Target, the bacterial enamine deaminase RidA: MADVPGQQTPSYPFSRAMRAGDFVYISGQIGVKADGKLADGFDAQSRQTMDNIVAALKEQGLTTADVVKCTVMIGDMAKWPEFNTIYRSYFKEGQFPARSAFGANGLALGAALEVDCIAYAPLKGKAK

Starting antibody Fv: VH: QVQLVQSGAEVKKPGSSVKVSCKASGYTFTDYAMSWVRQAPGQGLEYLGIIAIFLHLMNYNEKFKGRVTITADKSTSTAYMELSSLRSEDTAVYYCARGRPWYELLDDNENVWGQGTMVTVSS VL: DVVMTQSPLSLPVTLGQPASISCRSSQSLVDSDGNTDLYWFQQRPGQSPRRLIYKASNRASGVPDRFSGSGSGTDFTLKISRVEAEDVGVYYCMQDREWPYTFGQGTKLEIK

A model of the two together, with the target as the first chain:
């Protein structure tokens, strides 16, 4: 009996993104590169984390312009100003999403930071 | 068992494109990175790019700047590599190879390569 | 790019004798966790490459114990304690410390 083609059982108990109504929830991203390694250092991980958010949005046909909320978790809150410098470059000035930011005692795989975001992506259509 | 099965040999003219497929079986496709490597006749090995499939993240060798596109279709467990603007020096065997798991830090001592796809570029 | 330089490029060996292949990298392959990002591959005639050694000194699954890797920093060695007929092929070192990952030129091992 052959397996159902194209169906994969996920190895991990979370989705990369989920739609609920008009909102798309992006799972927490850390600064892993395409090769599965964490980027070296806080600034590189911050940039890689935000690039991974952009990649997750792109899979849903979205951009950072669609983002309405992000949550930022940082292992060392003394780095918050450095993160903010990088973070702001991913959004249009004056059009930042709502945000929570706080310190965490540890993050997946030893990451220096983690970010999740929620996008507003209404299903487009016109009444007929 | 883990397998990577690639599409068949291709003969192409200069200036055209080629798209090589790599179908994975025997493991969870999205848990691992996928690399593309080529070998010109009688020559060594050279990386073209890598994709972290779950993350939809790609990195390309700058030597091929703008000519390599790597994609994955999660529903068919198939990775693709497209090389555009082909030249005679692109004649090579093209391999896909499974990379490390994107989520786990444990060493992965199992290494799996596809059988290779010969691409010949000639006028 | 990190340059990987192998020596010798051609290695004729008498069956049953030891073989040694050197690999030098243009920069340190030690990562931030202290691992050494150096690998050895074997490519038998007409076959896809096969990983022999990962992280400089660890044998991959199914690799005979006559193969061993050593070295740290920029200088690495693959040793075959007793060459067998099935060992004919080309051997490559490879680094994954810096993208793009790069291979050495290859060392062709032949039986005399």
């Amino acid at each position: 009996m052959a397996d159902v083609p194209g169906q994969q059982t996920p190895s991990y108990p979370f989705s990369r993104a989920m739609r609920a109504g008009d909102f798309v929830y992006i799972s927490g991203q850390i600064g892993v590169k395409a090769d599965g390694k964490l980027a070296d250092g806080f600034d590189a991980q911050s940039r890689q984390t935000m690039d991974n958010i952009v990649a997750a949005l792109k899979e849903q046909g979205l951009t950072t312009a669609d983002v309405v909320k992000c949550t930022v978790m940082i292992g060392d809150m003394a780095k918050w100003p450095e993160f903010n410098t990088i973070y702001r470059s991913y959004f249009k000035e004056g059009q930042f999403p709502a945000r929570s930011a706080f310190g965490a005692n540890g993050l997946a795989l030893g990451a220096a930071l983690e970010v999740d975001c929620i996008a507003y992506a209404p299903l487009k259509g016109k009444a007929k | 068992q883990v397998q990577l099965v690639q599409s068949g040999a291709e003969v192409k003219k200069p200036g055209s494109s080629v798209k090589v497929s790599c179908k994975a079986s025997g493991y969870t496709f999205t848990d691992y990175a996928m690399s593309w490597v080529r070998q010109a006749p009688g020559q060594g090995l050279e990386y073209l790019g890598i994709i972290a499939i779950f993350l939809h993240l790609m990195n390309y060798n700058e030597k091929f700047k703008g000519r390599v596109t790597i994609t994955a279709d999660k529903s068919t467990s198939t990775a693709y590599m497209e090389l555009s603007s082909l030249r005679s020096e692109d004649t090579a065997v093209y391999y896909c190879a499974r990379g490390r798991p994107w989520y786990e830090l444990l060493d992965d001592n199992e290494n799996v390569w596809g059988q290779g796809t010969m691409v010949t570029v000639s006028s | 790019d990190v340059v990987m330089t192998q020596s010798p490029l051609s290695l004729p060996v008498t069956l049953g004798q030891p073989a040694s292949i050197s690999c030098r990298s243009s920069q340190s392959l030690v990562d931030s966790d202290g691992n050494t990002d150096l690998y050895w591959f074997q490519q038998r005639p007409g076959q896809s490459p096969r990983r022999l050694i990962y992280k400089a000194s660890n044998r991959a699954s199914g690799v005979p114990d006559r193969f061993s890797g050593s070295g740290s920093g920029t200088d690495f060695t693959l040793k075959i304690s007793r060459v067998e007929a099935e060992d004919v092929g080309v051997y490559y070192c490879m680094q994954d410390r810096e993208w793009p990952y790069t291979f050495g030129q290859g060392t062709k091992l032949e039986i005399k």

Every structure and binding outcome described here was computed, and none was measured. Numbering is sequential along each chain, and binder residues are marked VH or VL.

The site was mostly loops. In the starting model, CDR-H3 lay against target Tyr12, Phe14 and Leu109, while CDR-H2 covered target Arg16 and Ala34 and reached the helical Asn52 and Glu59. VL supplied polar partners for target Asp35, Lys37 and Asp40. Each variant was built on the baseline, the best design at that point, and compared with it.

## Variant 1

VH Y27H/D31G came out behind in the prediction. In CDR-H1, VH Tyr27 had grazed target Gln8 and VH Asp31 had hydrogen-bonded to target Ser11. Glycine removed that bonding side chain and may have loosened the loop, but the variant could not be placed reliably, and neither mutation could be blamed alone.

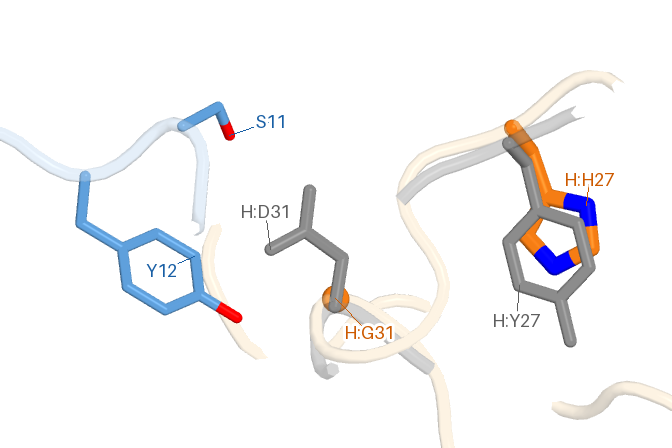
VH Y27H/D31G near target Ser11 and Tyr12, with old side chains in gray, new ones in orange and target residues in blue. Throughout, dashed lines are the polar contacts of just the one model drawn; the text goes by what most predictions agree on, which may be fewer bonds.

## Variant 2

With VH Y103R and VL Y101P, predicted affinity fell sharply. VH Tyr103 had rested against target Tyr12 and Phe14, and VL Tyr101 had hydrogen-bonded to target Asp35. No dependable complex emerged. Putting a charge on the aromatic patch and removing the aspartate's partner were both plausible costs.

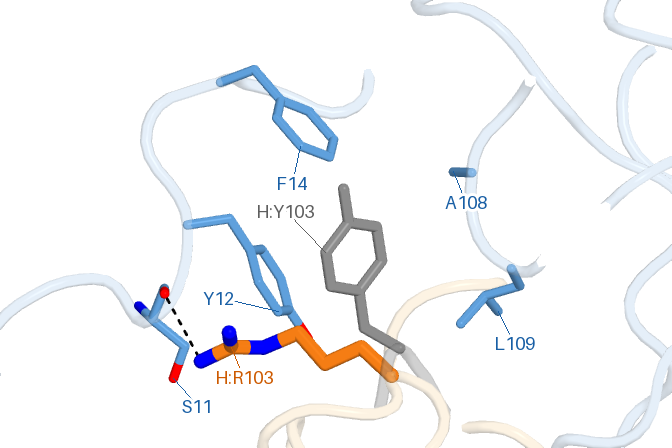
VH Y103R with target Ser11, Tyr12, Phe14, Ala108 and Leu109.

## Variant 3

VH D31N with VL D33K came out ahead in the prediction and became the baseline. VH Asn31 lay against target Tyr12, replacing the aspartate's bond to Ser11. In CDR-L1, VL Lys33 brushed target Leu38, Leu109 and Gly110, where aspartate had made no lasting contact. A neutral amide may have suited the aromatic neighbor better, though either mutation could have supplied the gain.

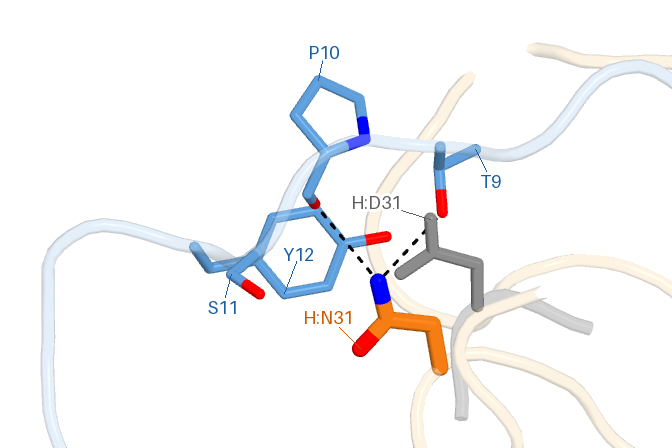
VH D31N beside target Thr9, Pro10, Ser11 and Tyr12.

## Variant 4

VH N109Y left predicted affinity about level and was not kept. Neither side chain at this CDR-H3 position engaged the target consistently. Small shifts elsewhere, including a hydrogen bond from VH Thr28 to the backbone of target Thr9, brought no net benefit.

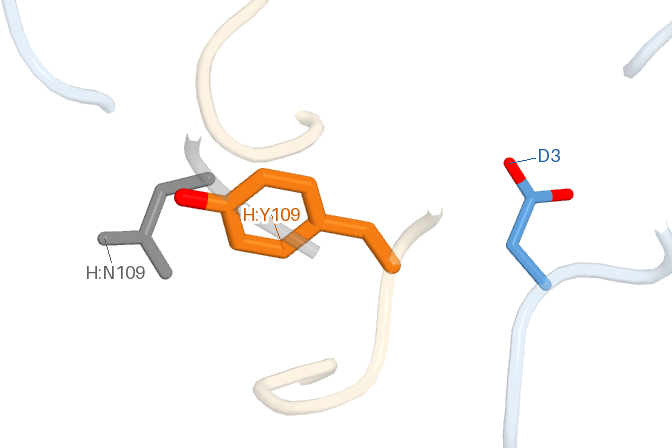
VH N109Y and target Asp3, with the old binder laid onto the new pose.

## Variant 5

Predicted affinity fell with VH H56N and VL D31N. In CDR-H2, VH Asn56 sat against target Glu59 as histidine had, and VL residue 31 still only skimmed target Asp40. These nearly unchanged contacts did not explain the loss.

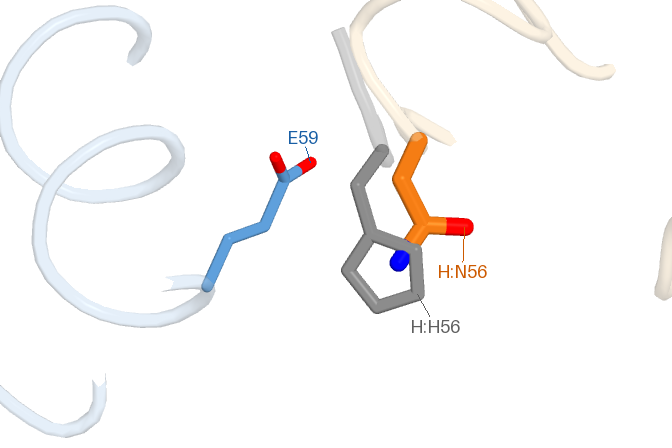
VH H56N next to target Glu59.

## Variant 6

VH Y103S with VL S32F came out far behind in the prediction. VH Tyr103 had nestled among target Tyr12, Phe14, Ile30 and Ala108, while VL Ser32 had bonded to target Asp40 through backbone and side chain. The new binding geometry was uncertain. Serine was probably too small for the hydrophobic patch, and phenylalanine had no hydroxyl to offer the aspartate.

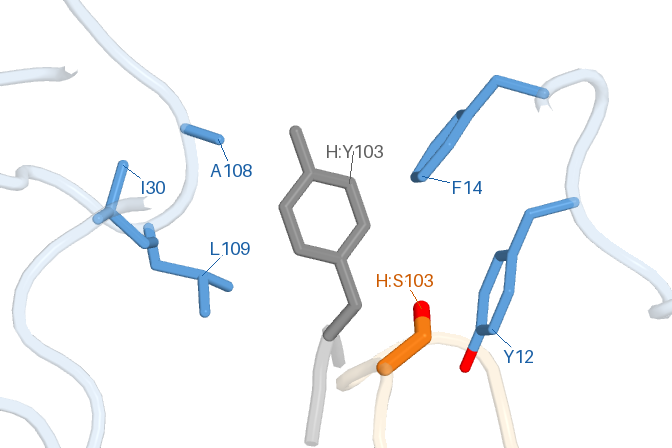
VH Y103S among target Tyr12, Phe14, Ile30, Ala108 and Leu109.

## Variant 7

VL Y54G roughly tied with the baseline in the prediction and was set aside. This framework position had no persistent target contact before or after, which probably explained why losing the whole ring mattered so little.

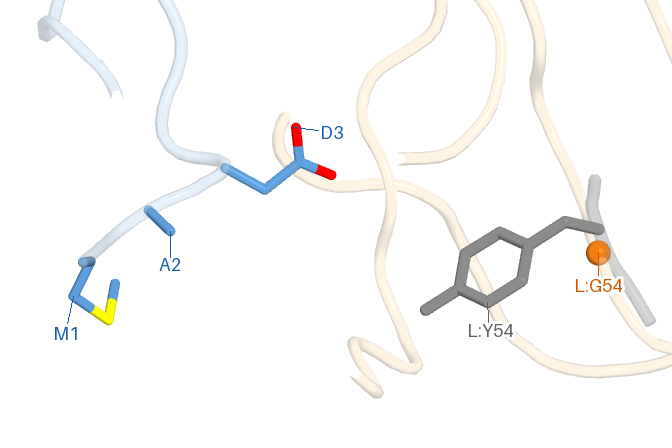
VL Y54G with target Met1, Ala2 and Asp3.

## Variant 8

Predicted affinity held about steady with VH Y27F and VL D37E, so the baseline stayed. Unlike the tyrosine, VH Phe27 lay against target Gln8 and bonded to it through its own backbone. VL Glu37, however, lost the salt bridge that the shorter aspartate had made with target Lys37. The gain and loss may have cancelled.

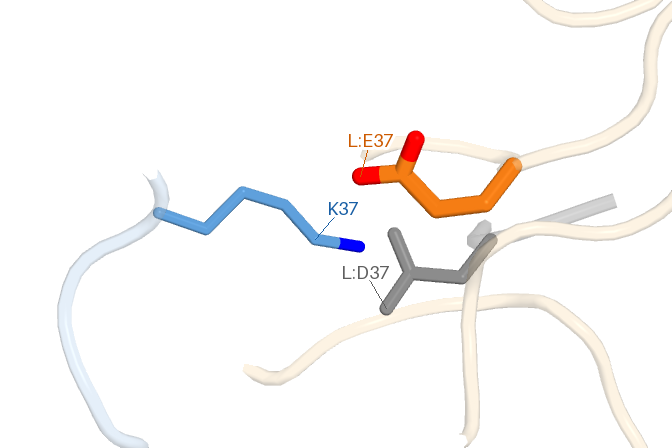
VL D37E beside target Lys37.

## Variant 9

VH E104V came out behind in the prediction. In CDR-H3, VH Glu104 had lightly touched target Tyr12 and Leu109, and valine kept only the latter contact. A short, branched side chain may have reached the target less well, although such faint contacts were thin evidence.

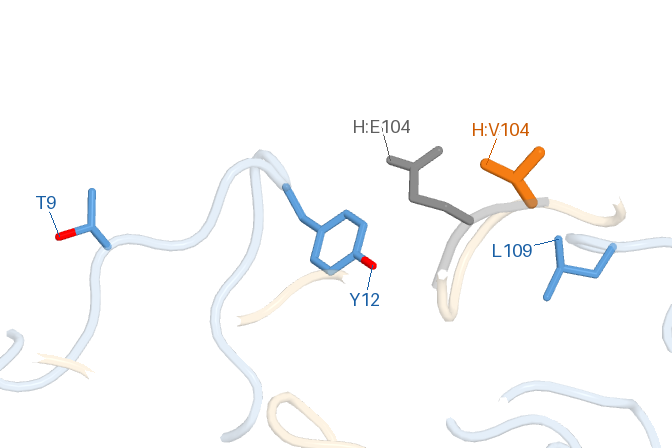
VH E104V near target Thr9, Tyr12 and Leu109.

## Variant 10

With VH Y27I and VL K33Y, predicted affinity fell. VH Ile27 picked up a marginal contact with target Gln8. VL Tyr33 hydrogen-bonded to target Gln45 but gave up the lysine's charge and its loose contacts with target Leu38, Leu109 and Gly110. The new bond apparently did not repay whatever the pair had cost.

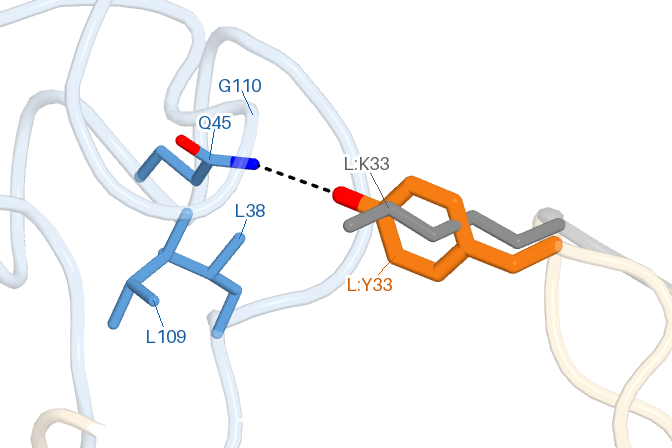
VL K33Y with target Leu38, Gln45, Leu109 and Gly110.

## Variant 11

VL S32K/D37W finished behind the baseline in the prediction. VL Lys32 and VL Trp37 still lay against target Asp40 and Lys37, respectively, but the hydrogen bonds to the first and the salt bridge to the second were gone. These charged target residues seemed to prefer short, well-placed polar partners over bulk.

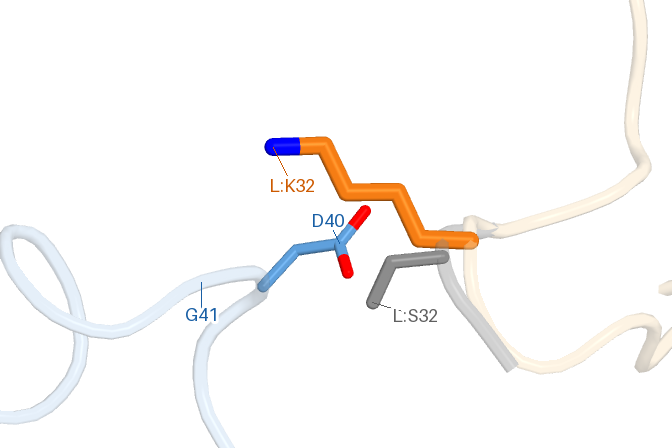
VL S32K beside target Asp40 and Gly41.

## Variant 12

Predicted affinity rose with VH W102I and VL Y101H, and both were carried forward. VH Trp102 had pressed against target Tyr12, Phe14 and Val32, whereas isoleucine only grazed Tyr12, Val32 and Gly36. In CDR-L3, VL His101 preserved the hydrogen bond and packing with target Asp35.

Nearby, VH Asn31 gained a backbone hydrogen bond to target Tyr12, and VH Leu55 reached target Val32. Removing the bulky indole may have let these neighbors settle, but neither mutation was tested alone.

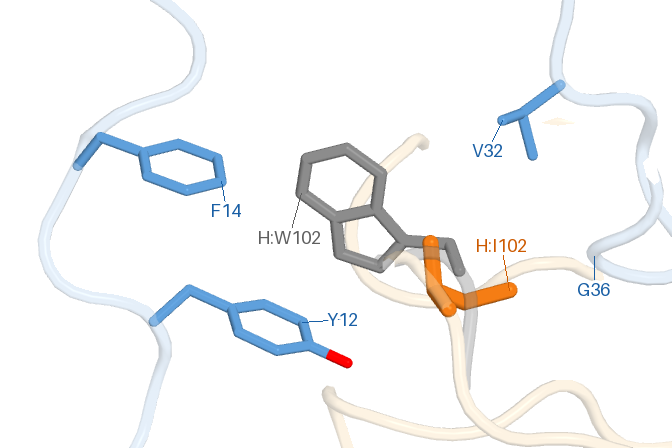
VH W102I among target Tyr12, Phe14, Val32 and Gly36.

## Variant 13

VH A52M/L57E came out far behind in the prediction. Both original CDR-H2 residues had contacted target Ala34, with VH Ala52 bonding to it backbone to backbone and VH Leu57 also meeting target Asn52. The variant gave no trustworthy pose. This close fit probably could not accommodate the added bulk, the charge, or both.

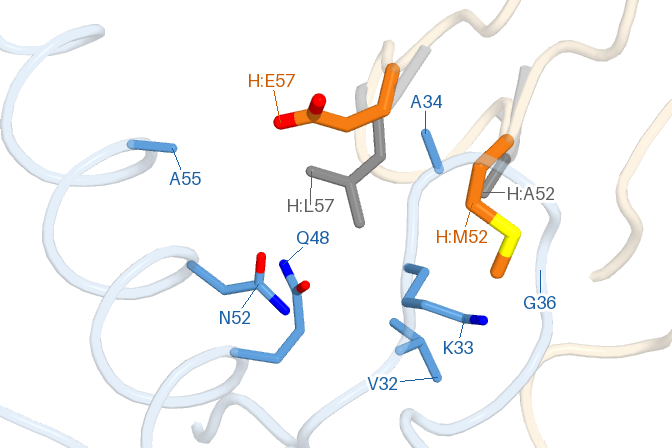
VH A52M/L57E around target Val32, Lys33, Ala34, Gln48 and Asn52.

## Variant 14

With VH E104Y, predicted affinity rose, giving a new baseline. Where glutamate had only skimmed the surface, VH Tyr104 lay against target Met1, Thr9, Pro10 and Tyr12 and hydrogen-bonded to the Pro10 backbone. VH Asn31 also gained a bond to the backbone of target Thr9, and VH Leu106 met target Asp3.

Valine had removed the same charge without benefit, so the gain likely came from tyrosine's reach, broad ring and hydrogen bonding.

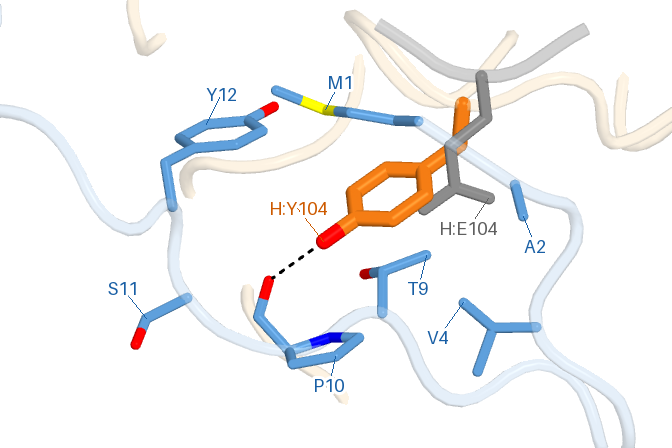
VH E104Y with target Met1, Val4, Thr9, Pro10 and Tyr12.

## Variant 15

Predicted affinity fell steeply with VH N31D/Y103L. VH Asp31 returned to target Ser11, abandoning the asparagine's bonds to Thr9 and Pro10 and its contact with Tyr12. VH Leu103 still met target Tyr12, Phe14 and Ile30 but missed Val32. VH Thr28 and VH Tyr104 also lost their bonds to the target backbone.

A carboxylate cannot donate hydrogen bonds to backbone carbonyls as an amide can, which may have unravelled this network. The lost aromatic ring could also have contributed.

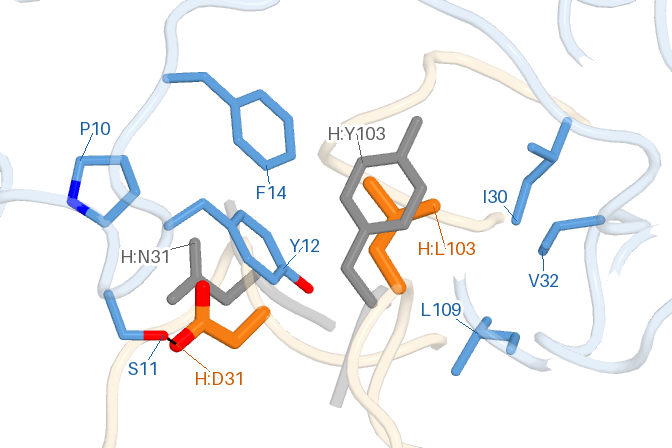
VH N31D/Y103L with target Pro10, Ser11, Tyr12, Phe14, Ile30 and Val32.

## Variant 16

VH Y32F/L55I came out behind in the prediction. VH Phe32 sat more firmly against target Thr9 than tyrosine had. VH Ile55 kept its hold on target Arg16 but lost Val32, while VH Phe54 slipped off target Arg16 and VH Leu57 moved from target Asn52 to Lys33. Isoleucine's branching near the backbone may have displaced CDR-H2, though its effect was not isolated.

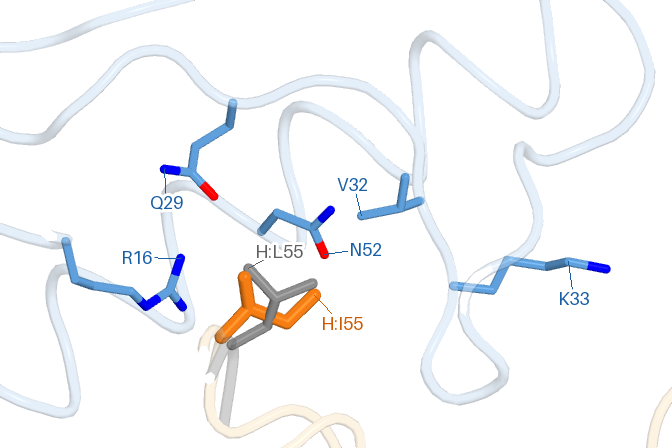
VH L55I near target Arg16, Gln29, Val32, Lys33 and Asn52.

## Variant 17

VH I50M with VL D96P brought a large fall in predicted affinity. VH Met50 still covered target Ala34 and Asp35, but VH Ala52 lost its backbone bond to Ala34 and VH Leu57 left target Asn52. VL Pro96 retained the backbone bond to target Lys37 without the salt bridge. A disturbed CDR-H2 and the missing charge pair were both possible causes.

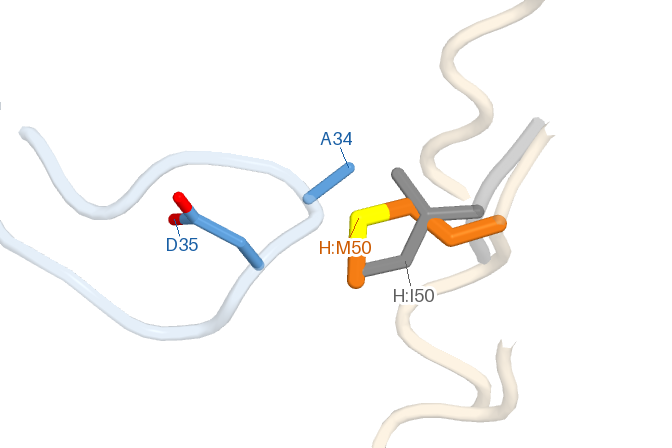
VH I50M beside target Ala34 and Asp35.

## The resulting design

Variant 14 was the best overall, carrying VH D31N/W102I/E104Y and VL D33K/Y101H. It came out far ahead of the start in the prediction, with a confidently modelled interface.

Final Fv: VH: QVQLVQSGAEVKKPGSSVKVSCKASGYTFTNYAMSWVRQAPGQGLEYLGIIAIFLHLMNYNEKFKGRVTITADKSTSTAYMELSSLRSEDTAVYYCARGRPIYYLLDDNENVWGQGTMVTVSS VL: DVVMTQSPLSLPVTLGQPASISCRSSQSLVDSKGNTDLYWFQQRPGQSPRRLIYKASNRASGVPDRFSGSGSGTDFTLKISRVEAEDVGVYYCMQDREWPHTFGQGTKLEIK

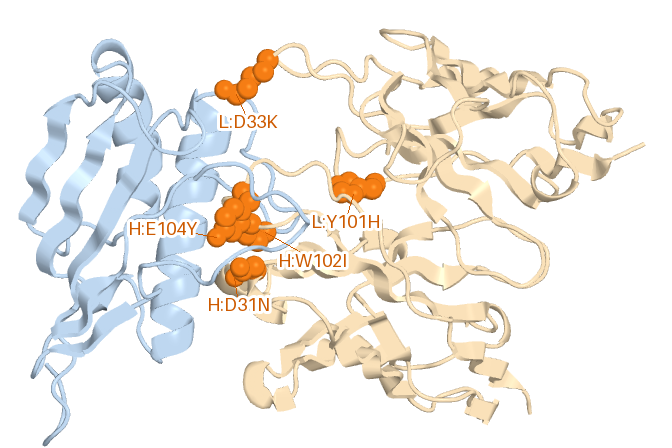
The whole final complex, with the target in pale blue, the binder in pale orange and side chains that differ from the start as orange spheres.

Along the target's N-terminal loop, the predictions favored aromatic surface and neutral hydrogen-bond donors. VH Tyr103 covered target Tyr12, Phe14, Ile30 and Val32, while VH Tyr104, VH Asn31 and VH Thr28 bonded to the backbone at target Thr9 and Pro10. VH position 102 did not need a large ring.

Around target Arg16 and Ala34, they favored a snug, nonpolar CDR-H2, with small VH Ala52 flanked by VH Ile50, Phe54, Leu55 and Leu57. The target's charged stretch was best served by matched polar partners: VL His101 or tyrosine for Asp35, VL Asp37 and VL Asp96 for Lys37, and VL Ser32 and VL Arg97 for Asp40.

The predictions argued against replacing VH Tyr103 with a nonaromatic residue, putting valine at VH 104, adding bulk or charge near target Ala34, and trading VL's hydrogen bonds and salt bridges for simple packing. Most of these cautions came from paired mutations, so they applied more firmly to the combinations than to any single position.